User: My target is an SLH domain-containing protein from Beutenbergiaceae: MPDGTRQFRPLEPINRDAMAAFLYRLADVEDYVPAAPMPFADVAPGAQFATEIAWVAEVGISTGWVGNDGTVIFRPVTPIARDAIAAFLSRYDALD

My starting design is a 90-residue minibinder: DSEYTVYRESAEEAIKELEELLKESESEKLRKILKEILERVKRNRGSSDLMIYFMVNPEGRLIILIRIGNVMIMADLRRKKEVSISLAAR

Predicted starting complex, target first:
């Protein structure tokens, strides 16, 4: 086992809220004000990156998860899975 | 669909690929981004805190994500844009 060095572990690169923030900034969004209430039940007003999370929902980058009670959640402080990274990037790319 | 594939890169593979991209780039703005990324990877290649992801779609478009400790950098090479986010360090 290597000693004194740590390899990156795939499960902890960035959280989903940070990915939304990256895509918002990369898209060069200006003067965005959410027109609708936050669609995700687990993202409070004033939460970290709430504006960016609202934006990724509005433009179709993230749809979240639908629970049995009909609520939709984003899981903002969950490490983003590789397949979700691929999907987010594909949808971001399609905005052109 | 334009589905992206996520590749984890070693520092040495990333350096090689970044140097090839620099040889082929004619855009001053893109060259500046590539040079900054290259220098960060070189400076940190021995660090256990370094993570490098190359994310490529079927058309060959490349988005790079680098984490060095509590700083994360993402670059969209098509848009010639680089952004950073600092995680809460303390």
């Amino acid at each position: 086992m290597p000693d004194g060095t740590r390899q990156f572990r795939p499960l902890e690169p960035i959280n989903r809220d940070a990915m939304a923030a990256f895509l918002y900034r990369l898209a060069d969004v200006e003067d965005y004000v959410p027109a609708a209430p936050m669609p995700f039940a687990d993202v409070a007003p004033g939460a970290q990156f709430a504006t960016e999370i609202a934006w990724v929902a509005e433009v179709g980058i993230s749809t979240g998860w639908v629970g049995n009670d009909g609520t939709v959640i984003f899981r903002p402080v969950t490490p983003i899975a590789r397949d979700a990274i691929a999907a987010f990037l594909s949808r971001y790319d399609a905005l052109d | 669909d334009s589905e992206y594939t996520v590749y984890r890169e070693s520092a040495e593979e990333a350096i090689k690929e970044l140097e090839e991209l620099l040889k082929e780039s004619e855009s001053e703005k893109l060259r500046k981004i590539l040079k900054e990324i290259l220098e960060r990877v070189k400076r940190n290649r021995g660090s256990s805190d370094l993570m490098i992801y190359f994310m490529v779609n079927p058309e060959g478009r490349l988005i790079i994500l680098i984490r060095i400790g509590n700083v994360m950098i993402m670059a969209d090479l098509r848009r010639k844009k680089e952004v950073s986010i600092s995680l809460a360090a303390r």

How does it sit?

Reply: Its strands lie across the target's helices. Binder L65, M72, M74, V83 and I85 cover a hydrophobic patch around target F22, while binder R78, R79 and K81 form salt bridges with nearby aspartates. All structures and outcomes here are computed, with no experimental confirmation. Each step mutates the best design so far, and only improvements carry forward.

User: Would I regret ordering M72A, R79F and S84Y?

Reply: Probably; predicted binding gets much worse. Alanine shortens a side chain resting on target I14 and F22, and phenylalanine cannot reproduce binder R79's salt bridge to target D96. No reliable pose emerges, so these causes are inferred.

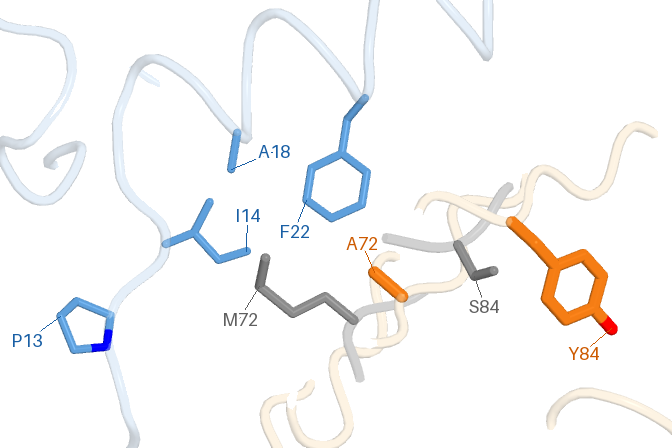
M72A and S84Y near target I14 and F22, with old side chains gray, new ones orange and target residues blue. Each close-up shows one of several predicted models, with close polar atoms joined by dashes; the description keeps to bonds found in a majority of the models.

User: What would you expect from S2E, K81L and V83I?

Reply: Much weaker predicted binding, with no dependable placement. Leucine lacks the charge that pairs binder K81 with target D28, and isoleucine may crowd binder V83's niche among target F22, R25 and L26.

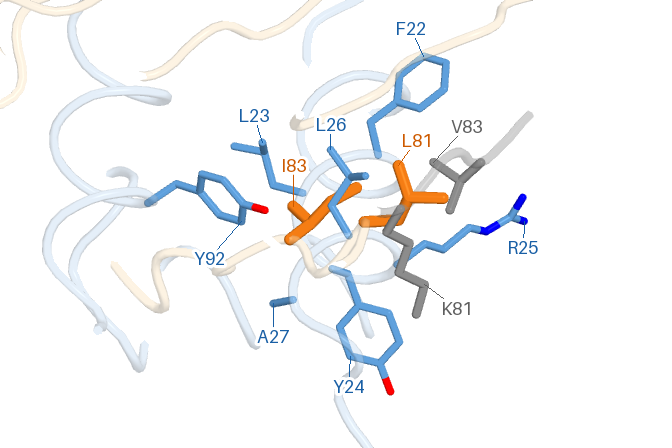
V83I and K81L overlaid on the earlier pose, near target F22, R25 and L26.

User: What is the net effect of S2Q, I63N and V83Y?

Reply: A large predicted loss, and an uncertain pose. Asparagine puts a polar group where binder I63 meets target Y92, while tyrosine may be too bulky to replace valine beside target L26.

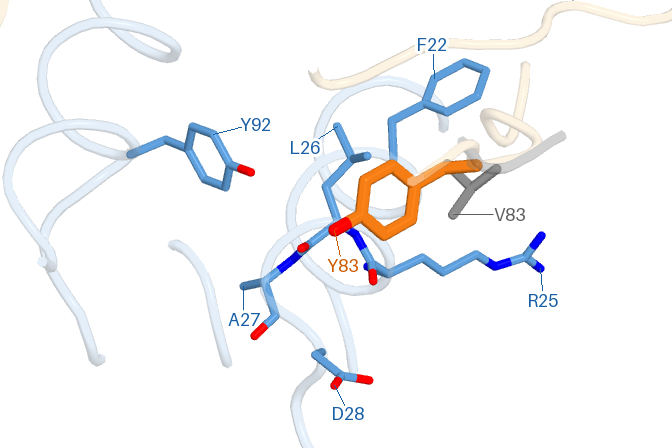
V83Y overlaid on the earlier pose, near target F22, R25 and L26.

User: Would I regret R8H, D76E and K81E?

Reply: Probably; modelled binding falls sharply. The pose is unresolved, but K81E plausibly turns attraction to target D28 into repulsion, and lengthening binder D76 could spoil its hydrogen bond to target Y92.

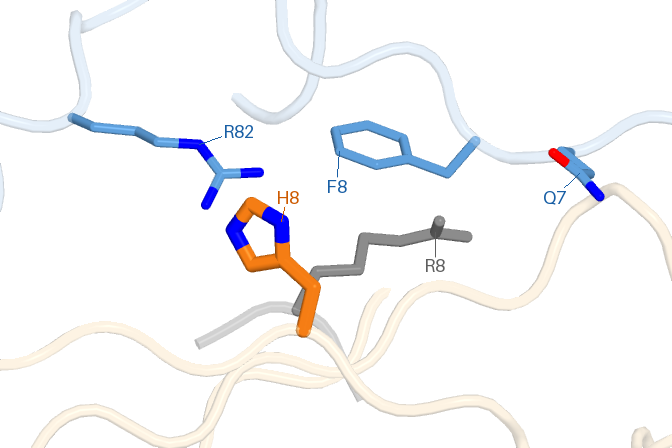
R8H overlaid on the earlier pose, near target F8 and R82.

User: What should R8K, R67Y and K81S do to binding?

Reply: They are predicted to weaken it greatly, leaving no trustworthy pose. Tyrosine may forfeit binder R67's hydrogen bond to the backbone of target P13, and serine cannot form a salt bridge with target D28.

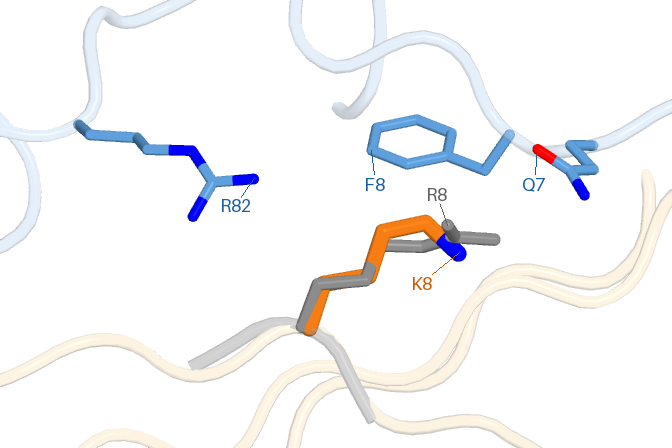
R8K overlaid on the earlier pose, near target F8 and R82.

User: Where do L50F, R79K and I85N leave binding overall?

Reply: Far lower, by prediction. Binder I85 lies against target A21, F22 and R25, a surface that probably suits asparagine poorly. Lysine keeps binder R79's charge with less reach. Without a credible pose, the cause stays open.

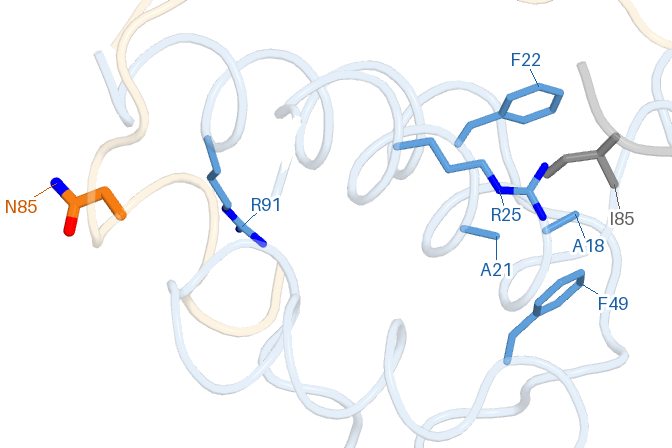
I85N overlaid on the earlier pose, near target A21, F22 and R25.

User: Would I be sorry to order R8M, Y53F and L65Y?

Reply: Probably; computed binding is much worse, and the placement unclear. Binder L65 nestles against target I14 and F22, where tyrosine's ring and hydroxyl may not fit. The other two positions originally only graze the target.

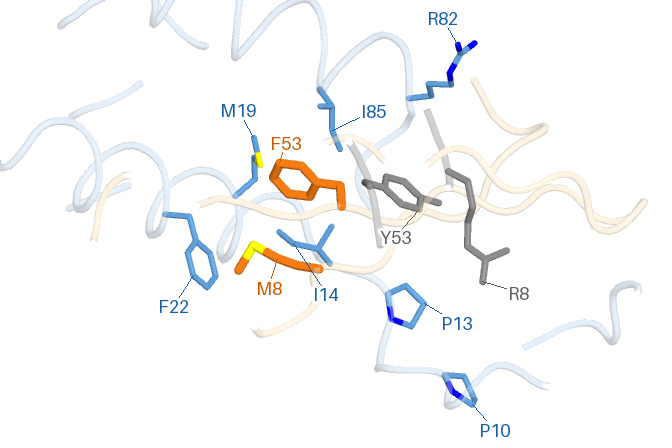
Y53F and R8M near target P10, P13 and R82.

User: What do you expect of S10T with M51R?

Reply: Weaker predicted binding. Binder position 51 trades packing on target P13 for a salt bridge with target E12, while binder T10 just brushes target R9. Binder R78 also loses its bridge to target D93. The new charge pair apparently fails to repay these losses.

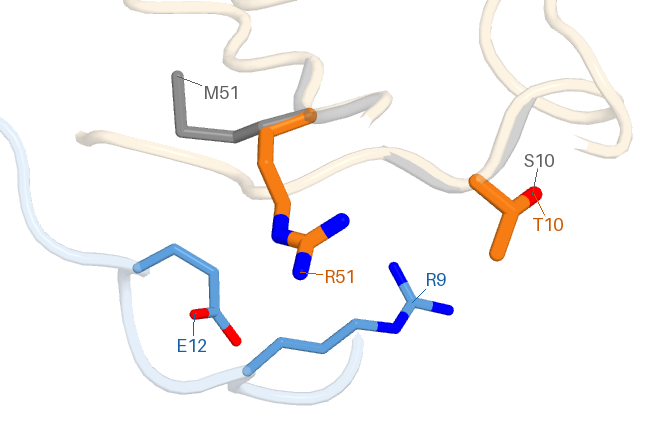
M51R and S10T near target R9 and E12, with the old binder overlaid on the new pose.

User: What is the net result of L50Q and R79Y?

Reply: A large computed loss, without a reliable pose, so the starting design still stands. Binder L50 has no consistent target contact, which casts suspicion on replacing R79, the partner of target Y92 and D96.

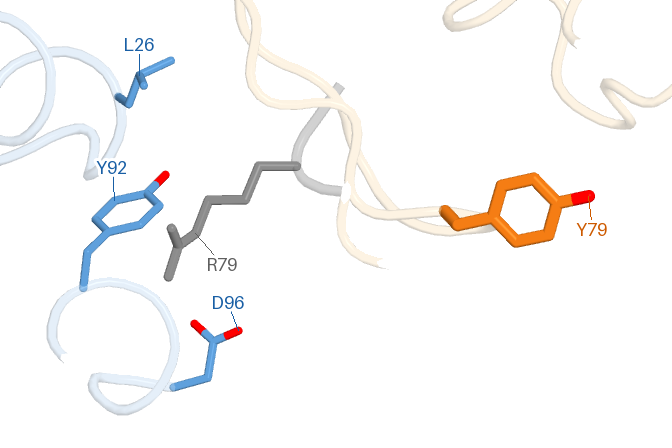
R79Y overlaid on the earlier pose, near target L26, Y92 and D96.

User: Are R8E, S10T and A88L mutations I'd regret?

Reply: No, predicted binding improves, and this becomes the best design so far. Binder R8 only skims target R82, a like charge, whereas E8 forms a salt bridge with it. That plausibly helps, though the mutation is not isolated. Binder T10 has no lasting contact, and L88 grazes target Q48. Elsewhere, binder R79 moves its hydrogen bond from target Y92 to the L26 backbone, and binder R78 loses its bridge to target D93.

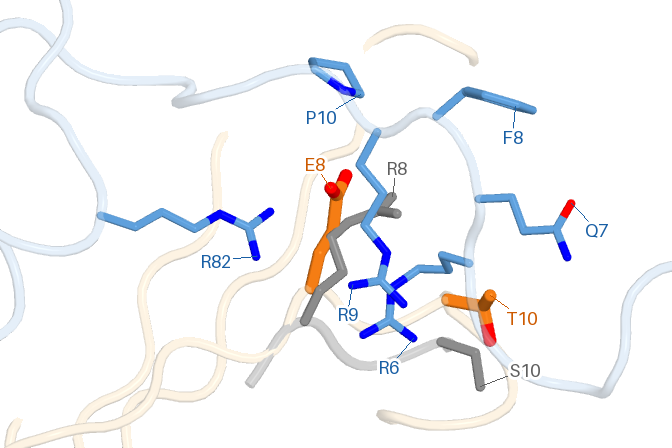
R8E and S10T near target R9 and R82.

User: How would E9S, E13M and L88A affect binding?

Reply: They are expected to weaken it greatly, and the pose becomes uncertain. Binder E9 and E13 have no steady partners on the target, and L88 only brushes target Q48, so the contacts don't explain this.

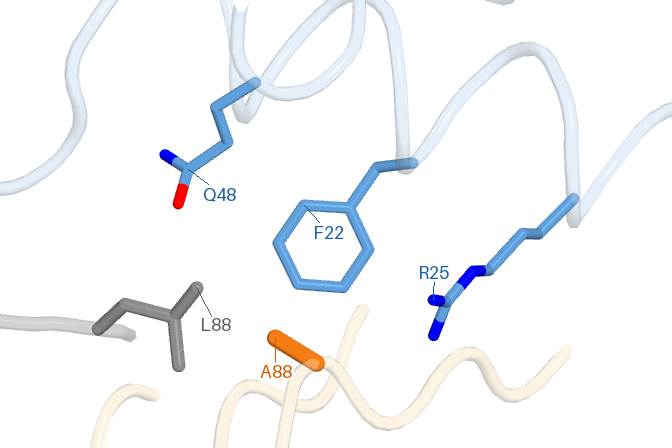
L88A overlaid on the earlier pose, near target F22, R25 and Q48.

User: On balance, what do E8M and R90V do?

Reply: They bring a predicted loss. Methionine gives up the salt bridge to target R82, and valine loses faint contacts with target Q48 and V77. This supports, without proving, the value of an acid at binder position 8.

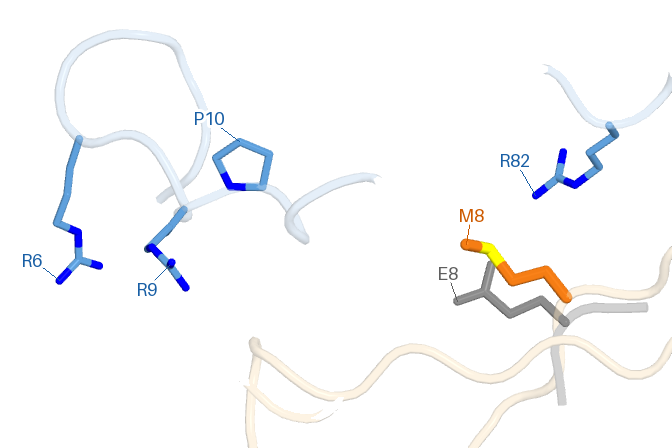
E8M near target R9 and R82.

User: Would I regret I73E with M74I?

Reply: Probably; modelled binding gets worse. Binder M74 reaches target M19, F22 and L26, but the shorter, branched isoleucine misses M19. Binder position 73 grazes target F22 either way, though a charge there might unsettle the fold.

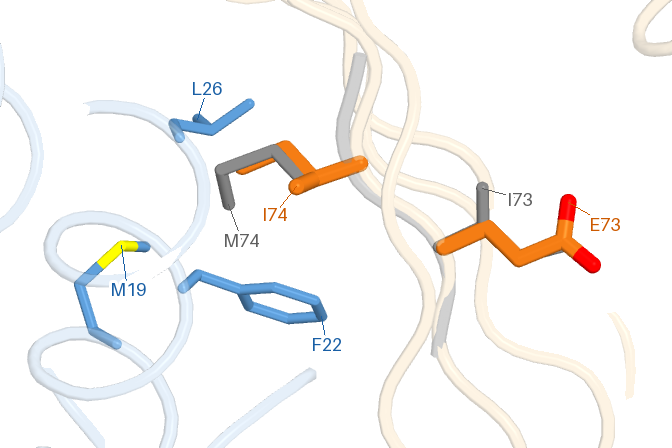
M74I and I73E near target M19, F22 and L26.

User: What would you anticipate from I63F and I85N?

Reply: Much weaker predicted binding, in a shifted pose. Phenylalanine adds target L26 to the existing contacts with L89 and Y92, but asparagine lets go of target A21, F22 and R25. Binder D76 also loses its hydrogen bond to target Y92. Both steps containing I85N fare badly, suggesting that this position needs a hydrophobic side chain.

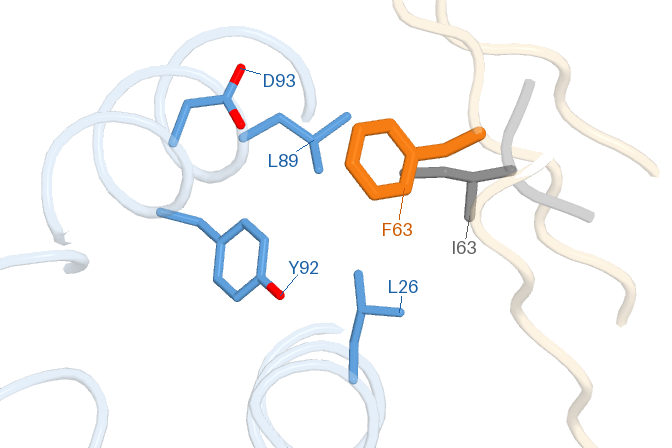
I63F near target L26, L89 and Y92.

User: What is the net effect of V6I and I73M?

Reply: A predicted gain, so both carry forward. Like valine, binder I6 makes a backbone hydrogen bond to target R82 and lies against target R82 and I85. Binder position 73 still only grazes target F22. Binder D76 gains packing on target Y92, and binder R79 returns its hydrogen bond there, while binder S84 loses its backbone bond to target R25. A snugger fit is possible, but the contacts single out neither mutation.

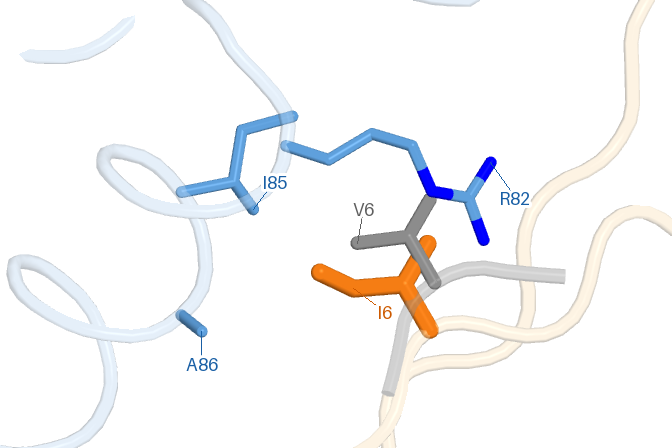
V6I near target R82, I85 and A86.

User: Would I regret adding M51R and R67K?

Reply: Probably; predicted binding gets far worse, so neither is kept. Both positions leave target P13 for E12, sacrificing binder R67's hydrogen bond. Binder R51 forms a salt bridge with target E12 but sits near positively charged target R9. Repulsion and lost packing may outweigh both that bridge and binder Y53's new hydrogen bond to the target backbone.

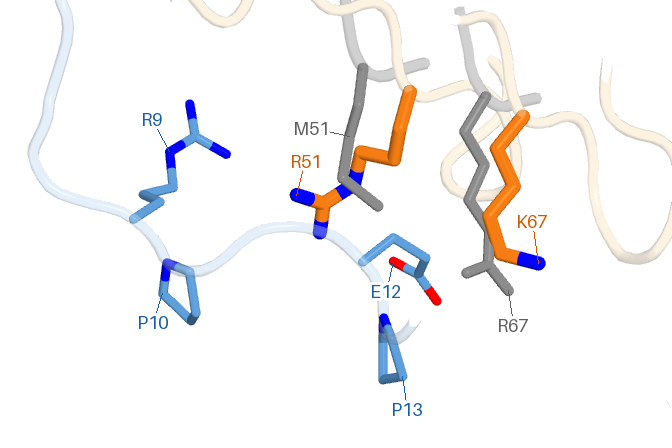
M51R and R67K near target R9, E12 and P13.

User: Which design comes out best?

Reply: The one carrying V6I, R8E, S10T, I73M and A88L, predicted to bind far better than the start, with a confidently modelled interface: DSEYTIYEETAEEAIKELEELLKESESEKLRKILKEILERVKRNRGSSDLMIYFMVNPEGRLIILIRIGNVMMMADLRRKKEVSISLLAR

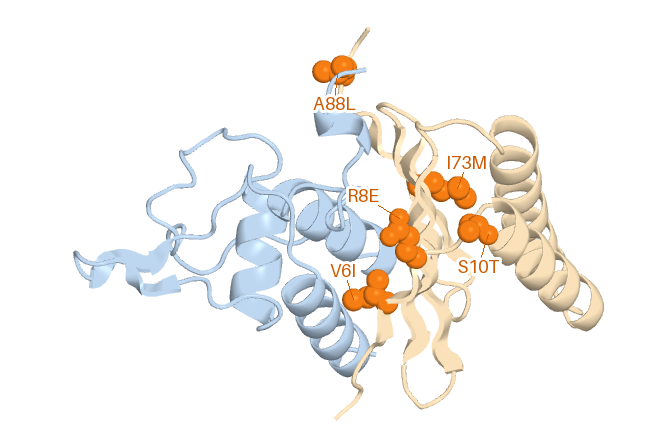
The final complex, with the target pale blue, the binder pale orange and side chains that differ from the start as orange spheres.

User: What does this target want from a binder?

Reply: The predictions favor a hydrophobic face of moderately sized side chains. Binder L65, M72, M74, V83 and I85 cover the patch around target I14, F22 and L26, while binder Y4, I6, M55 and I63 follow the target helix from R82 to D93. Binder M51, Y53 and R67 hold the target loop around P13.

At the rim, they favor complementary polar groups: an acid at binder position 8 near target R82, binder K81 opposite target D28, binder N57 and R61 at target D93, and binder D76 and R79 hydrogen bonding to target Y92.

Because the mutations come in groups, individual preferences are inferences. Still, the predictions argue against shrinking the hydrophobic contacts or making them polar, putting aromatic rings at binder positions 63, 65 or 83, placing arginine at 51, or replacing R67, R79 or K81.